The binder covers a surface of the target, an iron-sulfur cluster biosynthesis protein, made mostly of strands and their adjoining loops, with hydrophobic patches lying among charged side chains. The binder is a nanobody, numbered sequentially along its chain rather than by an antibody scheme.

Target sequence: MLTLTDNATAIVSTLVSRQTEAPDAGLRIHSTATPDADGGARLAVLVTADPEPQDQVVEVSGTRLFLDEEAATALDDKVLDAGVDEEGAVSFAVMPQAQVA

Starting nanobody: QVQLVESGGGLVQAGGSLRLSCAASESLSSFHAMGWFRQAPGPEREFVATIVLFNGRTYYRNSVKGRFTISRDNAKNTVYLQMNNMKPEDTAVYYCAALPREPGYEFTNEYYWGQGTQVTVSS

Structure prediction before any mutation:
């Protein structure tokens, strides 16, 4: 199951609300290349009003994520983090989940 | 090409301490996060500790919380794992891993990996 850091949640929510007022909008995450056997992937994000028909929809703290099949596999049991540098540039990263005791 | 070189592994008695080092061939600002994984005999490397390099946040496997501390020295392009109160179940090959920083709306889930350093805890 994919989780988000607090920082990622805040950034995604801000990106979605600034780009659209559509009530069901979210951040779509999709693969830009075929994942290899290790589950390695190159992923891209964009704000969209609607998921694609095949997307997995995940809702975290009122924020909607739309994952294509490859992204859903690559991000399973991962943590999405995000940051903003001093110039305002957003970056995303995928980290391992800390194990729950 | 990024290179990660681990050092500091070895044999330690239960209850003892070791500090692992991972020197990167590039500035730590090239990475979003760095961390440590370990592999005992078995199919998977398990997560141990991670530090997020732009804000210093740390994350730990529950079984090592309070015993292990990850830290960094940006001037030396090095990340450390201080391992205290070690137990036989900590015996493993420890790998340094680094996740590249990619500003923008694309990213990868592939890590750079070191070659590993053996840590053995005798009971």
């Amino acid at each position: 199951m994919l989780t988000l850091t607090d920082n990622a949640t805040a950034i995604v929510s801000t990106l979605v609300s600034r780009q659209t007022e559509a009530p069901d909008a979210g951040l779509r995450i999709h693969s830009t290349a075929t994942p290899d056997a290790d589950g390695g992937a190159r992923l891209a994000v964009l704000v969209t009003a609607d998921p694609e028909p095949q997307d997995q929809v995940v809702e975290v703290s009122g924020t909607r994520l739309f994952l294509d099949e490859e992204a859903a596999t690559a991000l399973d049991d991962k943590v999405l983090d995000a940051g903003v540098d001093e110039e305002g540039a957003v970056s995303f990263a995928v980290m391992p989940q800390a194990q729950v005791a | 090409q990024v290179q990660l070189v681990e050092s500091g592994g070895g044999l330690v008695q239960a209850g003892g301490s070791l500090r692992l080092s991972c020197a990167a061939s590039e500035s730590l600002s090239s990475f979003h996060a760095m961390g440590w994984f370990r592999q005992a005999p078995g199919p998977e490397r398990e997560f141990v500790a991670t530090i997020v390099l732009f804000n210093g946040r740390t994350y730990y496997r529950n079984s090592v919380k309070g015993r292990f501390t990850i830290s960094r020295d940006n001037a030396k392009n090095t990340v450390y794992l201080q391992m205290n109160n070690m137990k036989p179940e900590d015996t493993a090959v420890y790998y340094c891993a680094a996740l590249p920083r990619e500003p923008g709306y694309e990213f990868t889930n592939e890590y750079y990996w070191g070659q590993g350093t053996q840590v053995t805890v005798s009971s």

At the start, the nanobody's CDR3 loop forms backbone hydrogen bonds with target A41, L43 and V45. Its F107 sits among hydrophobic side chains, while its E102 and E106 pair with target R42. CDR1, CDR2 and the framework cover a neighboring stretch that includes target D81, M95 and P96.

Every structure and outcome here comes from computational prediction, not from measurement. Each design adds substitutions to the running best, initially the starting nanobody, and is compared with it.

## Design 1: L99E

What happens when L99E puts an acid in place of a CDR3 leucine?

Result: The modelled interaction gets much weaker, and the running best stands. The leucine rests against target A93, whereas the glutamate variant cannot be placed reliably. Burying a charge is a plausible cost, but there are no trustworthy new contacts to confirm it.

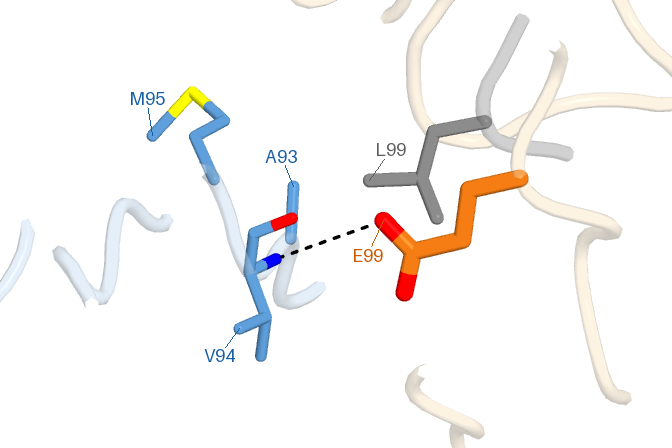
L99E near target A93, V94 and M95, with the old side chain gray, the new one orange and target residues blue. Throughout, dashed lines are the polar contacts of just the one model drawn; the text follows the consensus of the predictions, so the two can differ.

## Design 2: Y105L + E106D

How does CDR3 respond to two smaller side chains, Y105L + E106D?

Result: The modelled interaction is about the same, and the pair is not kept. Leucine retains the backbone bond and packing with target V45 but gives up target L15, V90 and F92. Aspartate leaves target A44 yet still pairs with target R42. The surviving contacts may be the ones that matter most.

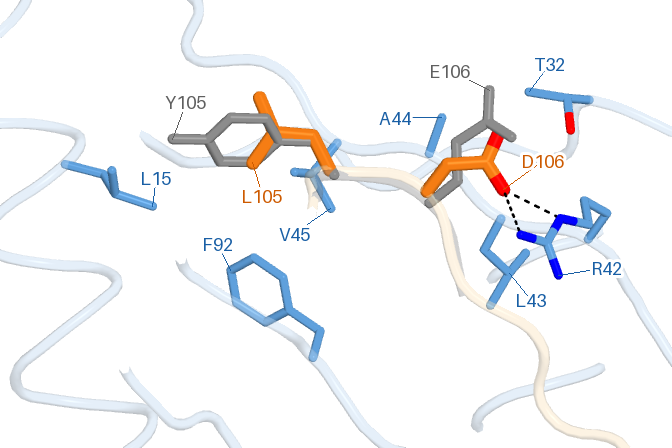
Y105L + E106D with target L15, R42, A44, V45 and F92.

## Design 3: G104Y

What does adding a ring to CDR3 through G104Y do?

Result: It is computed to be roughly neutral, so glycine stays. Tyrosine keeps the backbone bond to target V90 and adds packing against target L15, V90, S91 and F92. However, binder Y105 loses its packing with target V45 and F92, suggesting that the neighbors merely trade contacts.

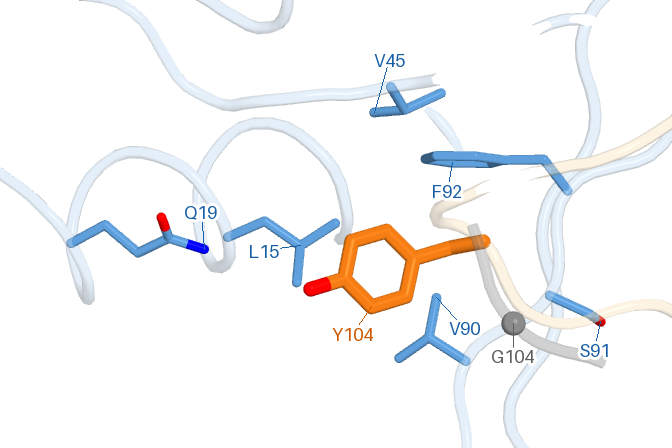
G104Y beside target L15, V90, S91 and F92.

## Design 4: R57Q

Does removing a positive charge from CDR2 with R57Q matter?

Result: The modelled interaction hardly changes, and arginine is retained. Neither side chain makes a steady contact with the target in this setting, so there appears to be little to lose or gain.

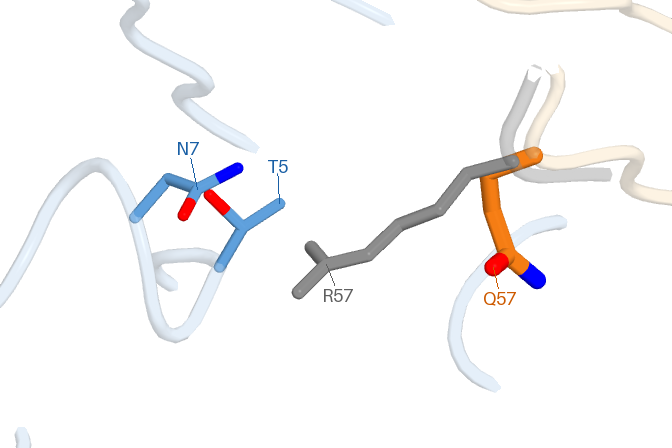
R57Q with target T5 and N7.

## Design 5: N55D

What if CDR2 gains a negative charge through N55D?

Result: The modelled interaction gets stronger, and this becomes the running best. The asparagine has no steady partner, and the aspartate only grazes target N7. Nearby, though, binder R57 now forms a salt bridge with target D81, while binder Y59 and N109 lose some packing. The benefit may be indirect, with the aspartate helping to position the arginine.

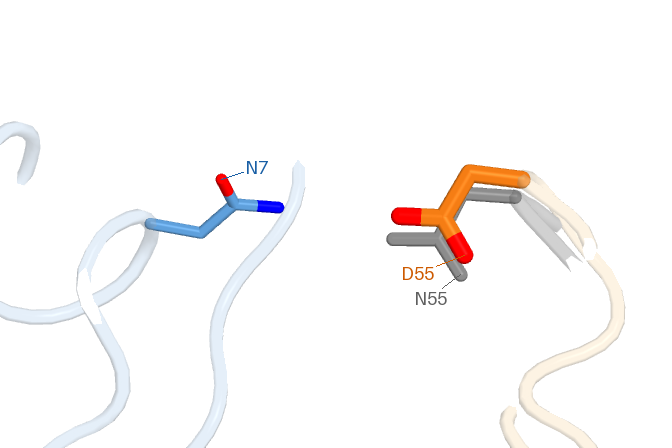
N55D beside target N7.

## Design 6: L99I

How much difference does L99I, a swap between isomers, make in CDR3?

Result: It is computed to be strongly favorable and joins N55D in the running best. Packing at this position shifts from target A93 to target M95. Binder Y59 also regains target M95, and binder T50 and Y111 settle against target P96, although binder Y105 leaves target L15. Isoleucine branches closer to the backbone, a shape that may seat this whole hydrophobic patch better.

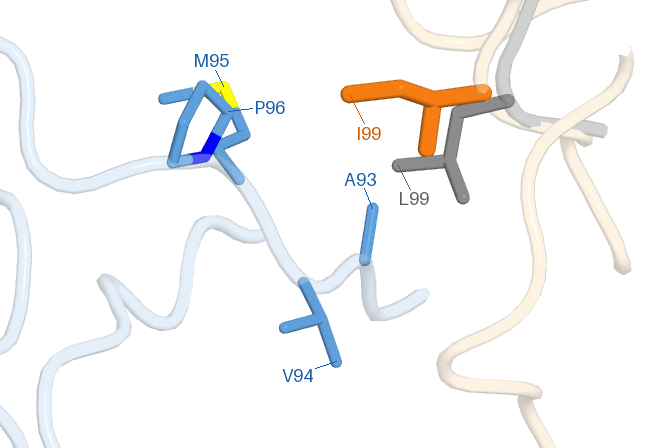
L99I with target A93, V94, M95 and P96.

## Design 7: Y111S

What follows when Y111S trims a ring near the end of CDR3?

Result: The modelled interaction gets weaker, so tyrosine stays. It hydrogen-bonds to the backbone of target V94 and lies against target P96, whereas serine only brushes the proline. Aromatic rings stack well on proline, and serine is probably too short for either job.

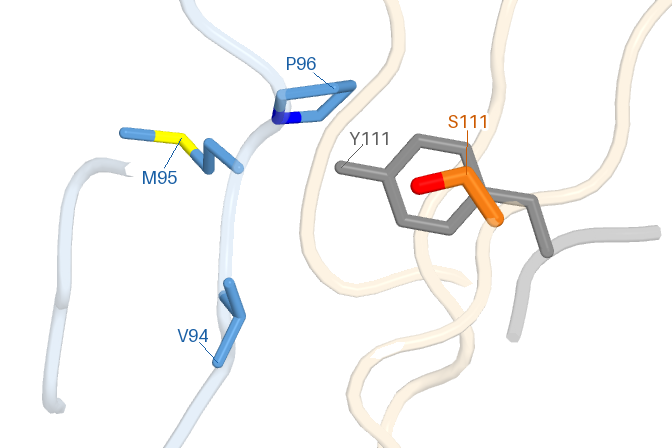
Y111S with target V94, M95 and P96.

## Design 8: R57N + N109D

How does R57N + N109D, changing CDR2 and CDR3 together, fare?

Result: The pair is computed to be unfavorable and is dropped. Binder position 57 loses its salt bridge to target D81, while aspartate at 109 preserves the bonds and packing with target A41. The lost bridge is the more visible explanation, but neither substitution is tested alone.

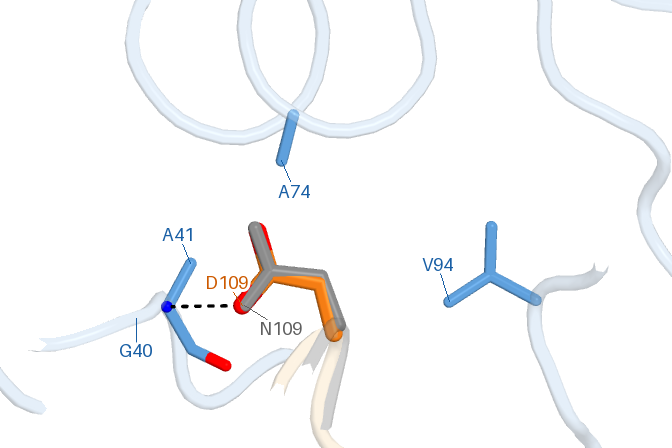
N109D with target G40, A41, A74 and V94.

## Design 9: R57S + I99R

What comes of R57S + I99R, which removes an arginine from CDR2 and adds one to CDR3?

Result: A much weaker modelled interaction leaves the running best unchanged. Serine makes no bridge to target D81. The new arginine reaches target V94 and bonds to its backbone, but the packing on target M95 disappears, and binder Y111 loses its hold on target V94 and P96. Both substitutions may contribute.

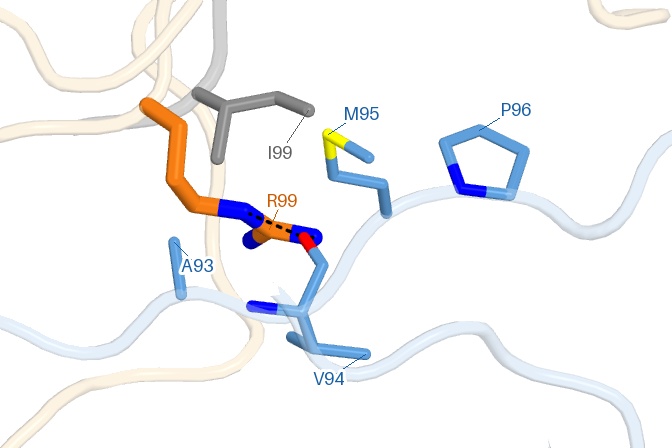
I99R with target A93, V94, M95 and P96.

## Design 10: E106R + N109D

What does rearranging CDR3's charges with E106R + N109D do?

Result: The modelled interaction weakens, and neither is kept. Arginine at 106 loses the salt bridge to target R42 and only skims target L43, A44 and F92. Aspartate at 109 again holds target A41. Reversing a charge beside a target arginine is the likelier cause, though N109D may share the cost.

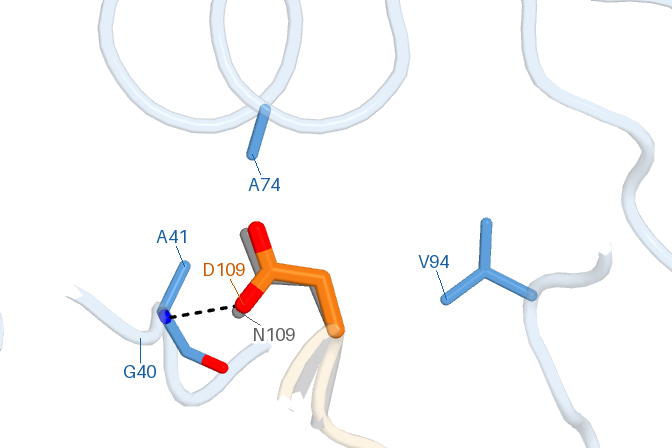
N109D near target G40, A41 and V94.

## Design 11: E110Y

How does E110Y, exchanging a CDR3 acid for an aromatic residue, turn out?

Result: It is computed to be unfavorable and is set aside. Glutamate sits near a like charge, target D38, but it also touches target G40 and bonds to its backbone. Tyrosine makes only glancing contact with target V94, P96 and Q99, and binder I99 loses target M95. These losses seem to outweigh any relief from repulsion.

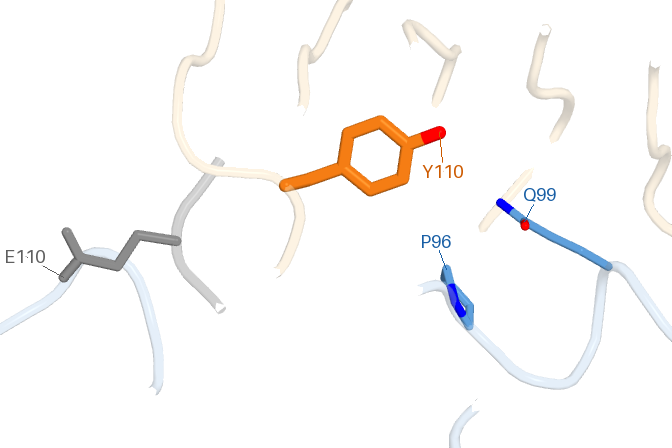
E110Y near target P96 and Q99, with the old binder laid onto the new pose.

## Design 12: R57I

What happens when R57I alone puts a hydrophobic side chain into CDR2?

Result: The modelled interaction gets weaker, so arginine remains. Isoleucine cannot pair with target D81 and scarcely reaches target N7. A new hydrogen bond from binder D55 to target N7 apparently does not compensate. Compare R57Q, which is neutral before the bridge exists: a position's importance can depend on the substitutions around it.

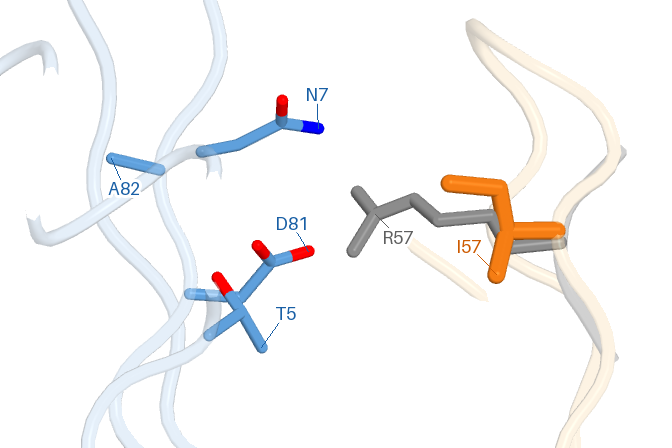
R57I with target T5, N7, D81 and A82.

## Design 13: R57L + E110Y

What if two charged residues are replaced at once, in R57L + E110Y?

Result: The combination is computed to be strongly unfavorable and is discarded. Leucine forfeits the bridge to target D81. Tyrosine finds target P96 but abandons target G40, while binder F47, T50 and I99 each lose packing. The costs seen separately at these two positions appear to accumulate.

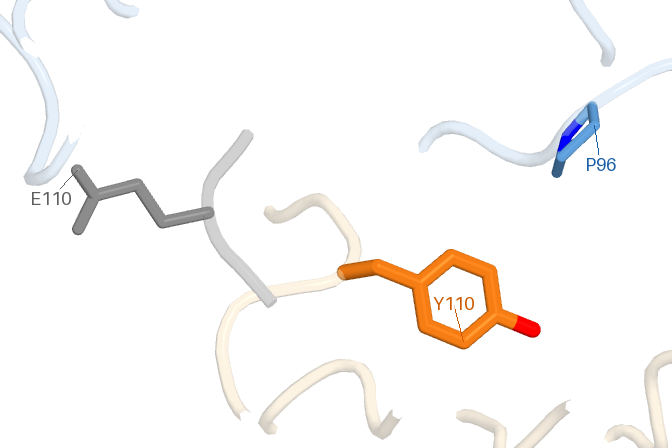
E110Y beside target P96, with the old binder overlaid on the new pose.

## Design 14: F54V

What is the effect of shrinking a CDR2 side chain with F54V?

Result: The modelled interaction stays about level, and phenylalanine is kept. Both residues rest on target G83, so the ring seems dispensable. Elsewhere, gains at target S91 and Q99 accompany losses at target M95 and P96.

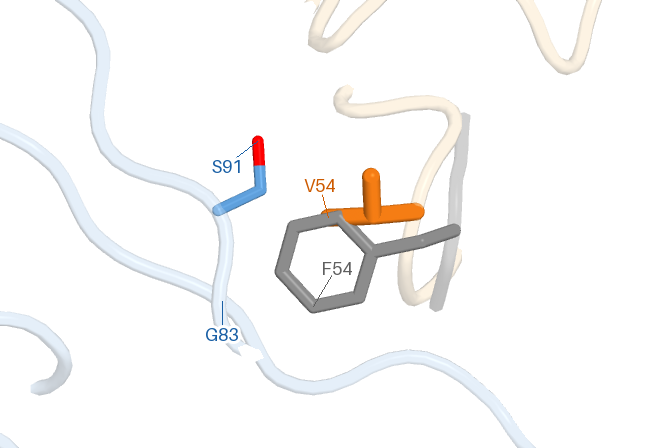
F54V with target G83 and S91, the old binder superimposed on the new pose.

## Design 15: A33S

How does CDR3 take the single added hydroxyl of A33S?

Result: The modelled interaction gets much weaker, and alanine stays. Both residues only brush target M95, so their direct contacts do not explain the size of the effect. Binder T50, V52 and F107 lose packing on target P96, M95 and V45, respectively, hinting that the polar group disturbs the surrounding fit.

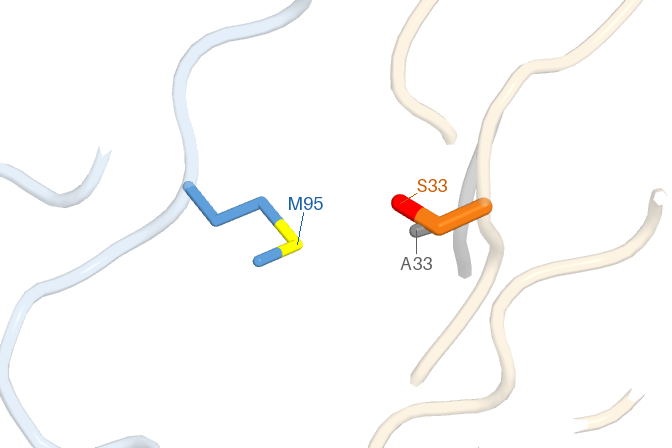
A33S beside target M95.

## Design 16: F107L + T108L

What do adjacent leucines, F107L + T108L, do in CDR3?

Result: They are computed to be strongly unfavorable and are not carried forward. Leucine at 107 still touches all the ring's hydrophobic partners, though perhaps less snugly. Leucine at 108 trades a hydrogen bond to the backbone of target A41 for packing on target R42, which loses its salt bridge with binder E102. The cost cannot be assigned to either substitution alone.

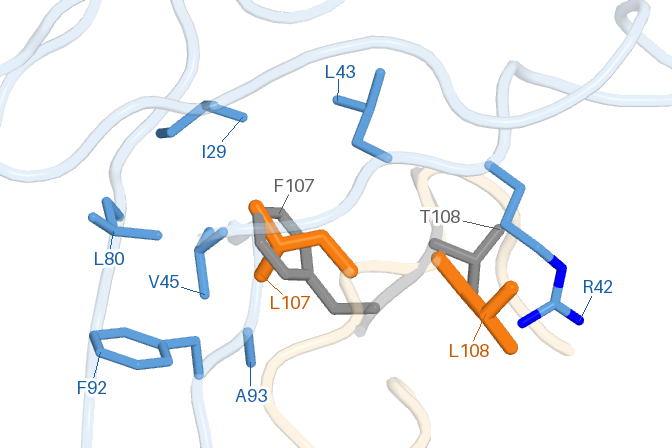
F107L + T108L with target I29, R42, L43, V45, L80 and F92.

## Design 17: F54W + G104R

How do larger side chains in CDR2 and CDR3, F54W + G104R, fare?

Result: The modelled interaction is weaker, and the running best holds. Tryptophan rests on target G83 just as phenylalanine does. Arginine loses glycine's backbone bond to target V90, only grazing it and target A89, and binder Y111 slips off target P96. The contacts point toward position 104 without isolating it.

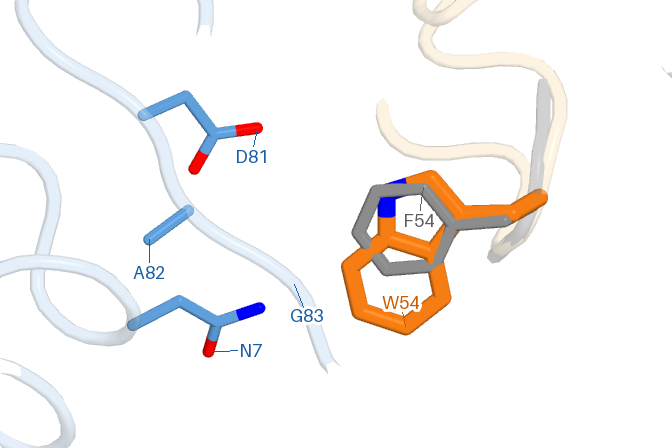
F54W with target N7, D81, A82 and G83.

## Design 18: Y105L + E110K

What happens when a smaller side chain accompanies a charge reversal in CDR3, in Y105L + E110K?

Result: The modelled interaction gets stronger, and both enter the running best. Lysine stays against target G40, losing the backbone bond there, but replaces the like-charge encounter at target D38 with a salt bridge to target D36. Leucine keeps target V45 and adds target F92. Since Y105L also appears in a neutral pair, matching this acidic loop is the likelier source of the gain, although E110K is never tested alone.

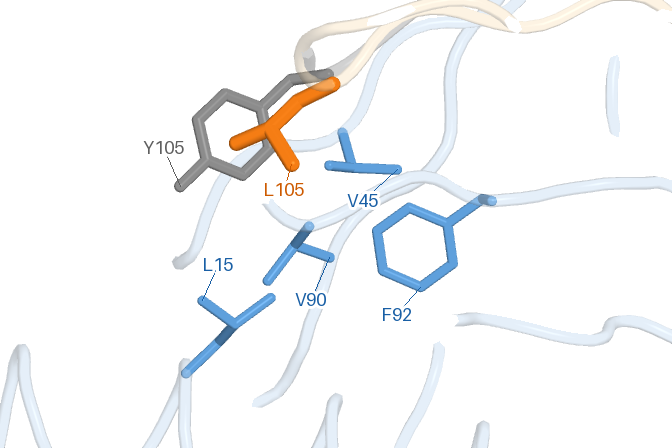
Y105L with target L15, V45, V90 and F92.

## The overall best

The overall best carries N55D + L99I + Y105L + E110K. Its modelled interaction is much stronger than the starting nanobody's, and its interface is predicted with confidence.

Final sequence: QVQLVESGGGLVQAGGSLRLSCAASESLSSFHAMGWFRQAPGPEREFVATIVLFDGRTYYRNSVKGRFTISRDNAKNTVYLQMNNMKPEDTAVYYCAAIPREPGLEFTNKYYWGQGTQVTVSS

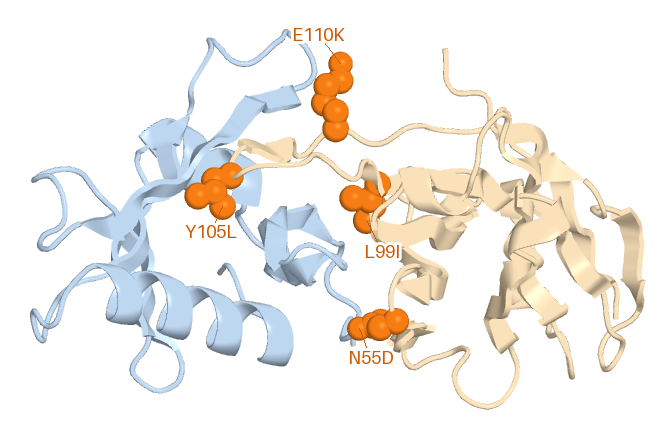
The final complex, with the target pale blue, the binder pale orange and the side chains that differ from the start as orange spheres.

## What this target wants

The predictions favor a CDR3 whose backbone pairs with target A41, L43 and V45, with binder F107 among the adjacent hydrophobic residues and binder T108 and N109 supplying hydrogen bonds. Around target M95 and P96, they favor closely fitted nonpolar surfaces: isoleucine at binder position 99, tyrosine at 111 and alanine at 33, supported by binder F37, F47, T50, V52 and Y59.

They also favor complementary charges. Binder R57, accompanied by D55, meets target D81. Acids at binder positions 102 and 106 meet target R42, while binder R101 and K110 meet target D85 and D36. Binder positions 54 and 105 appear to tolerate smaller hydrophobic side chains.

On the binder, the predictions argue against a charge at 99, serine at 33 or 111, tyrosine at 110, and replacing R57 once its bridge has formed. With less certainty about which member is responsible, they also disfavor E106R + N109D, F107L + T108L and F54W + G104R.